Researcher: The target is Regulator of chromosome condensation 1/beta-lactamase-inhibitor protein II from Phytophthora, possibly just one domain.

Target sequence: MYMSYVACGEYHSLALSSDGRVFSWGCSTYGKLGRASDGERYVVRRIAAGKDHSLAISSDGAVFTWGRGDSGQLGHGCYMDVSEPKQVMAISAAISEKCGLIDIAGGNDFSIFLLQNGTAYICGRDPSLDIEKLHLSPSLLTLPSTLEGEFFGQIAAVSCGEAHYALLSKSGALLVSFSSLSQLSPDAGSATAEMQERRVEWVKEAGDVHRMVCGASHTLVVV

Starting minibinder: MITLDVRPFRDERGRRRAEIELVERDEDGRVVVEFRAEVAAEDVPDVLRSLAEILDMIHAPPEERDGARVRITGSLRERAER

Modeller: All structures and binding effects here come from computation rather than measurement.

Researcher: The first variant puts isoleucine in place of the binder's Arg71 and Gly74, and methionine in place of Leu76. Arg71 pairs its backbone with target Val221, Gly74 has no steady contact, and Leu76 touches target His218. What happens?

Modeller: It is predicted to strengthen binding and becomes the current lead. The pose shifts. On the target, whose interface residues all number above 160, Ile71 meets Leu220, while Ile74 touches Val203 and Val221 and pairs with Thr219. Met76 reaches His164, Val176, Phe178 and His218, and bonds to Ser217's backbone. Added nonpolar contact probably helps, though no single replacement can be credited.

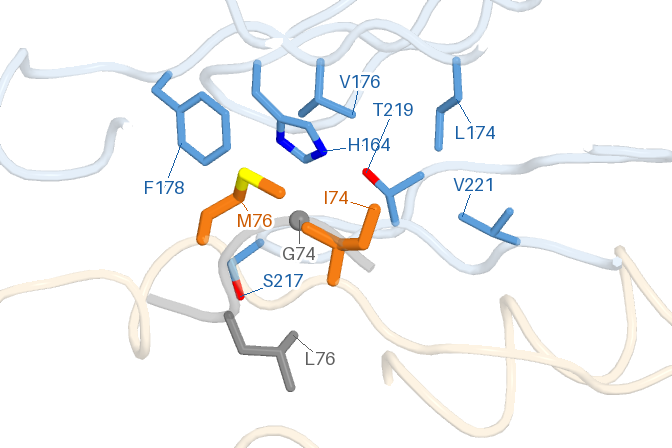
Met76 and Ile74 near target Val176, Ser217 and Val221, with old side chains gray, new ones orange and target residues blue. Here and below, any dashes link polar atoms that lie close in one sampled model; a bond that most other predictions lack is treated as absent in the text.

Researcher: What about tyrosine, methionine and histidine in place of Arg65, Ile72 and Ser75? Arg65 grazes target Val223, Ile72 touches it and pairs with Val221, and Ser75 brushes Ser217 and His218.

Modeller: The calculation strongly disfavors them. Tyr65 meets Arg211 and His75 meets Val176 and Thr219, but Met72 touches Val221 without the backbone bond. Disturbed strand pairing may be responsible.

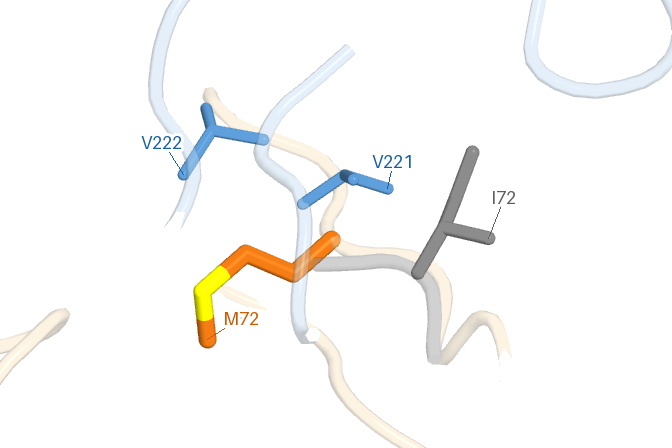
Methionine in place of Ile72, beside target Val221 and Val222.

Researcher: And methionine in place of Leu51, with glutamine in place of Arg69 and Ser75? Leu51 lies against target Leu220, Arg69 against His210 and Val222, and Ser75 is marginal.

Modeller: This is predicted to weaken binding greatly. Gln69 loses His210 and the binder's Asp46 stops resting on His218, while the other replacements keep their contacts. Such small differences don't readily explain the drop.

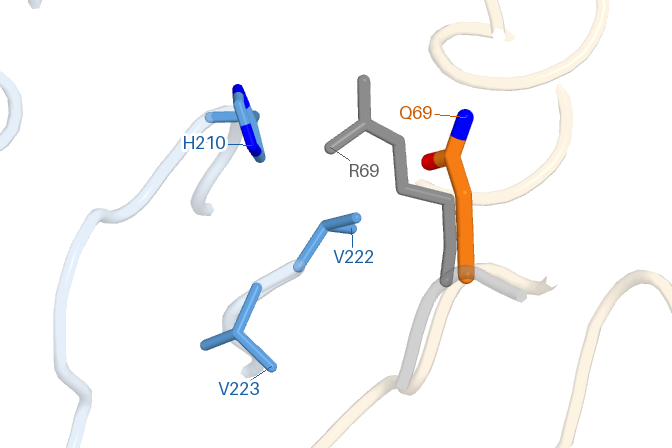
Glutamine in place of Arg69, near target His210, Val222 and Val223.

Researcher: Ile58, on the binder's first helix, touches target Val222. How does phenylalanine fare in its place?

Modeller: It is disfavored by the calculation. Phe58 still touches Val222, so the contacts give no clear reason; the ring may fit less well.

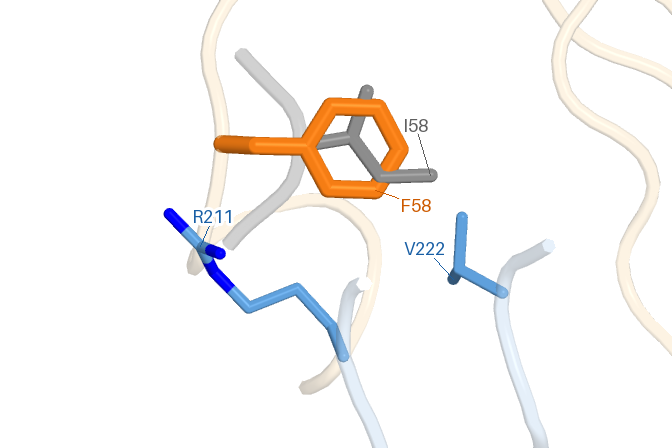
Phenylalanine in place of Ile58, near target Arg211 and Val222.

Researcher: Suppose glutamate alone goes in place of Arg69, the strand residue against target His210 and Val222.

Modeller: Binding is predicted to weaken. Glu69 makes no steady contact, the pose shifts, and the binder's Val70 loses its backbone bond to Val223. A shorter, charged side chain probably covers Val222 poorly.

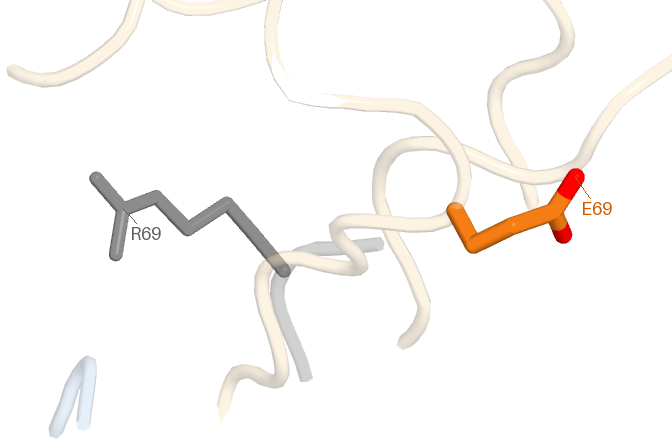
Glutamate in place of Arg69, with no target residue close enough to draw.

Researcher: Asp46, in the first helix, nestles against target Gly215, Ala216 and His218, hydrogen bonding to the latter two. What about arginine in its place?

Modeller: The calculation disfavors it heavily and finds no reliable binding arrangement. Arginine is probably too long for this turn, and cannot accept hydrogen bonds as aspartate does.

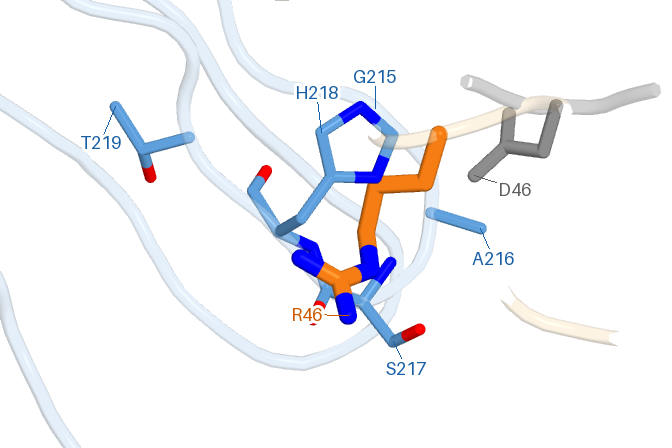
Arginine in place of Asp46, overlaid on the earlier pose beside target Gly215, Ala216 and His218.

Researcher: And leucine in place of Thr73, a strand residue resting on target His218 and Leu220?

Modeller: That is favored by the calculation, giving a new current lead. Leu73 keeps both partners and probably covers them better, being larger and nonpolar. The binder's Met57 gains Val213, though Asp46 loses its hydrogen bond to His218.

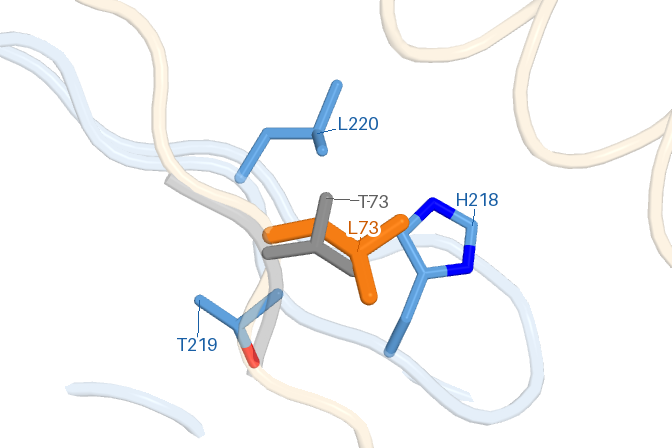
Leucine in place of Thr73, near target His218 and Leu220.

Researcher: Pro61, in a binder loop, only grazes target Arg211. What does serine do in its place?

Modeller: It is predicted to strengthen binding and joins the current lead. Ser61 hydrogen bonds to Arg211 through both backbone and side chain, plausibly helped by a freer loop and the new hydroxyl. The binder's Arg65 also gains a bond to Val223's backbone, and Arg77 meets Ser217.

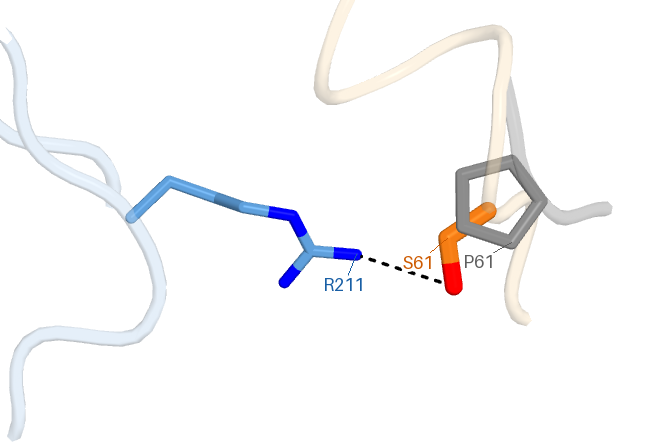
Serine in place of Pro61, beside target Arg211.

Researcher: How about alanine in place of Leu73, against target His218 and Leu220?

Modeller: Predicted binding weakens sharply. Ala73 instead pairs with Thr219 and touches Val221, and Arg69 takes over Val70's backbone bond to Val223, suggesting the strand slips. Leucine ahead of threonine and alanine implies that nonpolar bulk holds it in position.

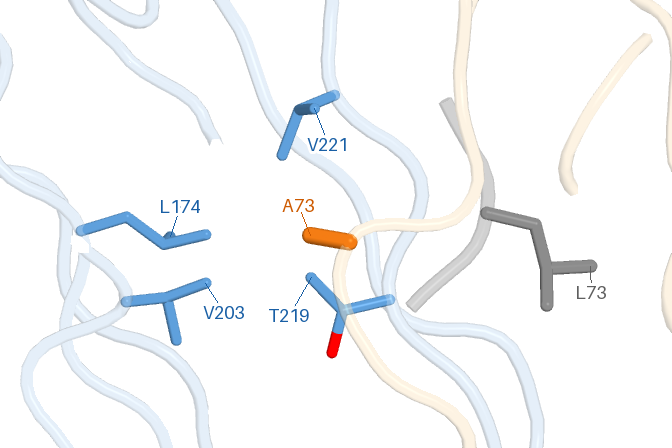
Alanine in place of Leu73, near target Thr219 and Val221.

Researcher: Arg77, in the second helix, touches and hydrogen bonds to target Ser217. And with leucine in its place?

Modeller: The prediction is essentially unchanged, so the current lead stays. Leu77 only brushes Ser217, suggesting that the bond contributes little.

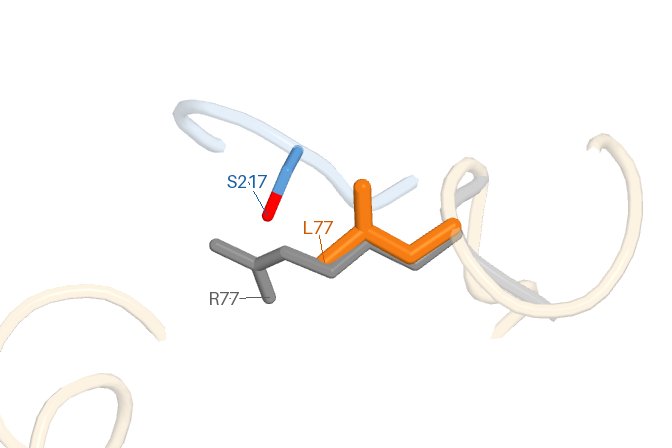
Leucine in place of Arg77, near target Ser217.

Researcher: What about lysine in place of Arg65, the loop residue bonded to target Val223's backbone?

Modeller: The calculation is indifferent, and arginine stays. Lys65 makes the same bond, so either long, positive donor seems adequate.

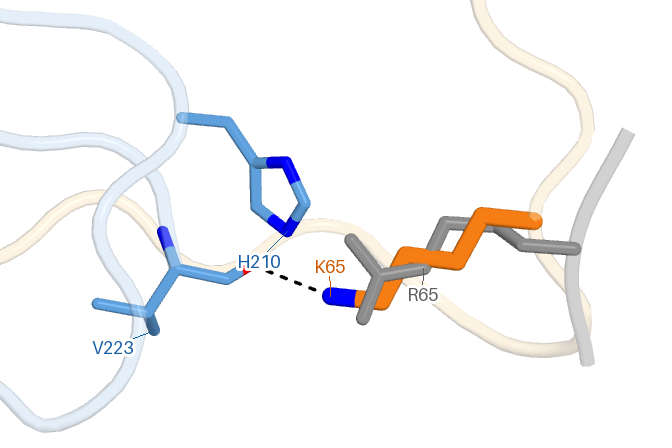
Lysine in place of Arg65, near target His210 and Val223.

Researcher: And tyrosine in place of Arg69, which now touches just target Val222?

Modeller: Predicted binding is about level, so it isn't adopted. Tyr69 keeps Val222, although the binder's Met76 loses His218. Given glutamate's result, covering Val222 may matter more than positive charge.

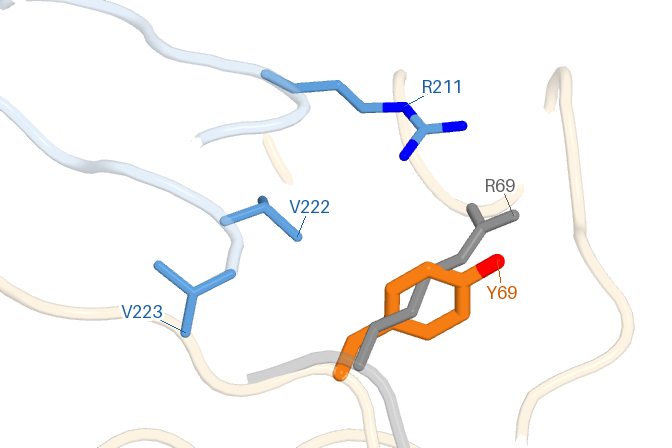
Tyrosine in place of Arg69, near target Arg211, Val222 and Val223.

Researcher: Consider arginine, lysine and isoleucine in place of Glu27, Val70 and Met76. Glu27 has no steady contact, Val70 touches and pairs with target Val223, and Met76 spans His164, Val176, Ser217 and His218.

Modeller: Together they are disfavored by the calculation. Arg27 finds no partner, Lys70 keeps only the backbone bond, and Ile76 misses His218. Lost side-chain packing is a plausible cause, but the replacements can't be separated.

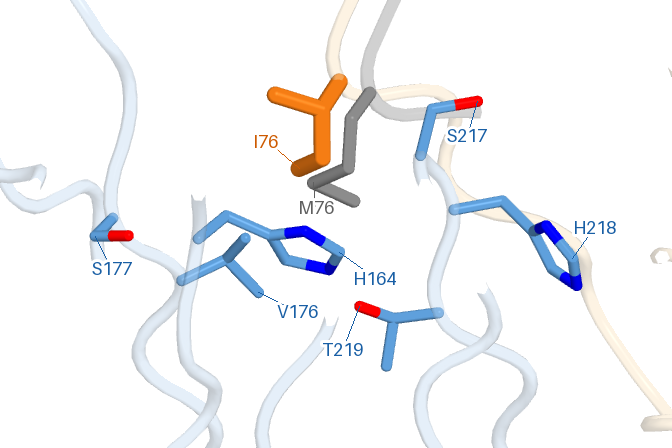
Isoleucine in place of Met76, near target His164, Val176, Ser217 and His218.

Researcher: Met57, in the first helix, leans on target Arg211. What if glutamine takes its place?

Modeller: The prediction hardly moves, and methionine remains. Gln57 merely skims Arg211, Met212 and Val213, so this contact seems dispensable.

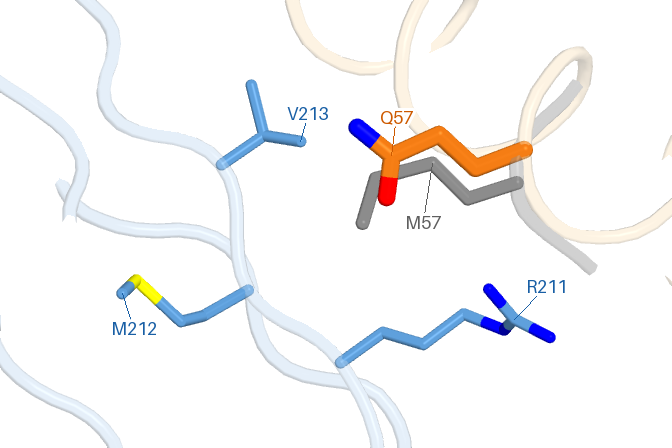
Glutamine in place of Met57, near target Arg211, Met212 and Val213.

Researcher: What about serine, asparagine and glutamine in place of Asp46, Ser50 and Arg77? Asp46 sits on target Gly215 and bonds to Ala216, Ser50 touches Leu220 and bonds to His218, and Arg77 bonds to Ser217.

Modeller: They are predicted to weaken binding severely. Ser46 leaves Gly215 and Ala216, Asn50 keeps its partners, and Gln77 only grazes Ser217. Since position 77 tolerates leucine, losing Asp46 is the likeliest cause, though asparagine's bulk could contribute.

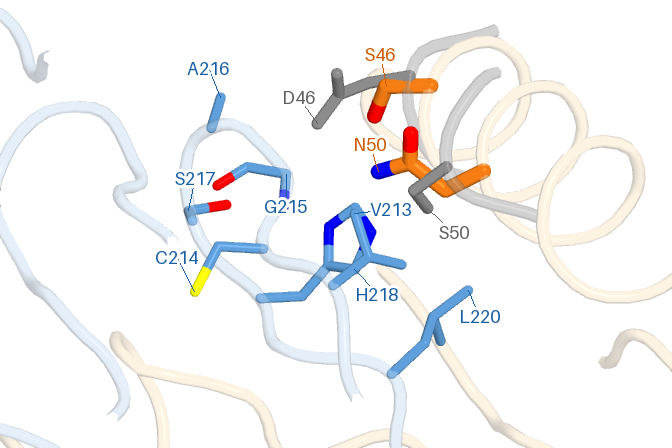
Ser46 and Asn50 in place of aspartate and serine, near target Gly215, Ala216, His218 and Leu220.

Researcher: And isoleucine, lysine and asparagine in place of Glu53, Ile58 and Glu63? These respectively touch target Val213, touch Val222 and form a salt bridge with Arg211.

Modeller: The calculation disfavors the combination. Ile53 keeps Val213, but Lys58 leaves Val222 and Asn63 loses the salt bridge. Either loss could account for it.

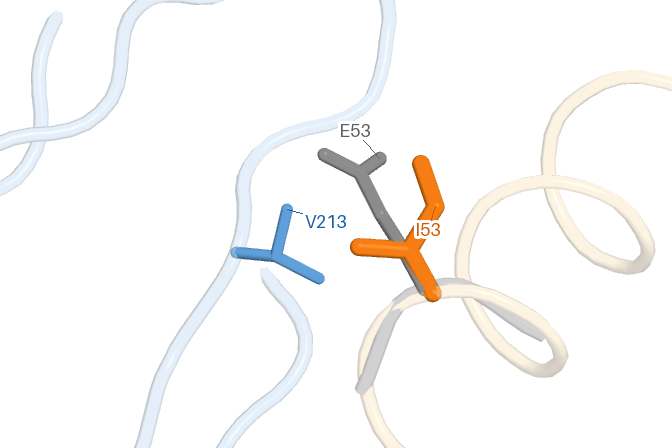
Isoleucine in place of Glu53, beside target Val213.

Researcher: Which design comes out best overall?

Modeller: The current lead, carrying Ser61, Ile71, Leu73, Ile74 and Met76. It is strongly favored over the start by the calculation, with a confidently modelled interface.

Final sequence: MITLDVRPFRDERGRRRAEIELVERDEDGRVVVEFRAEVAAEDVPDVLRSLAEILDMIHASPEERDGARVIILISMRERAER

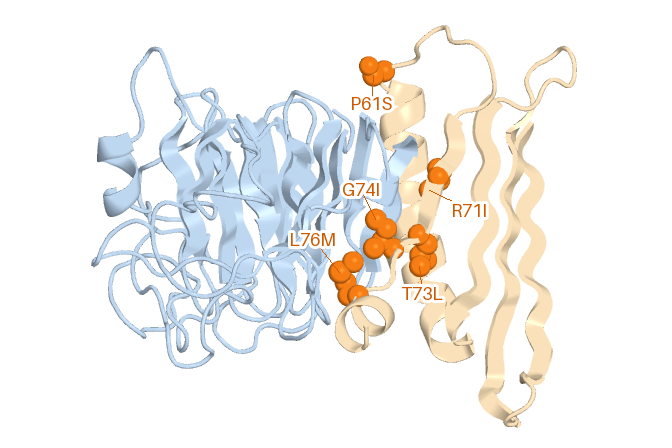
The final complex, target pale blue and binder pale orange, with side chains that differ from the start as orange spheres.

Researcher: What does this target want from a binder?

Modeller: The predictions favor a strand pairing with the target's Thr219, Val221 and Val223 through binder positions 74, 72 and 70. Nonpolar side chains line it, with leucine at 73 against target His218 and Leu220, and Met76 beyond it reaching Val176. The binder's first helix covers target Leu220 and Val222 with Leu51, Ile54 and Ile58.

Around that core, they favor binder Asp46 at the target's Gly215 and Ala216, and serine at 61 toward Arg211, which Glu63 also meets. Binder position 69 takes arginine or tyrosine, 65 takes arginine or lysine, and 57 and 77 appear tolerant. The calculation argues against arginine at 46, alanine at 73, phenylalanine at 58, glutamate at 69, and combinations that disturb strand pairing or strip away nonpolar contact.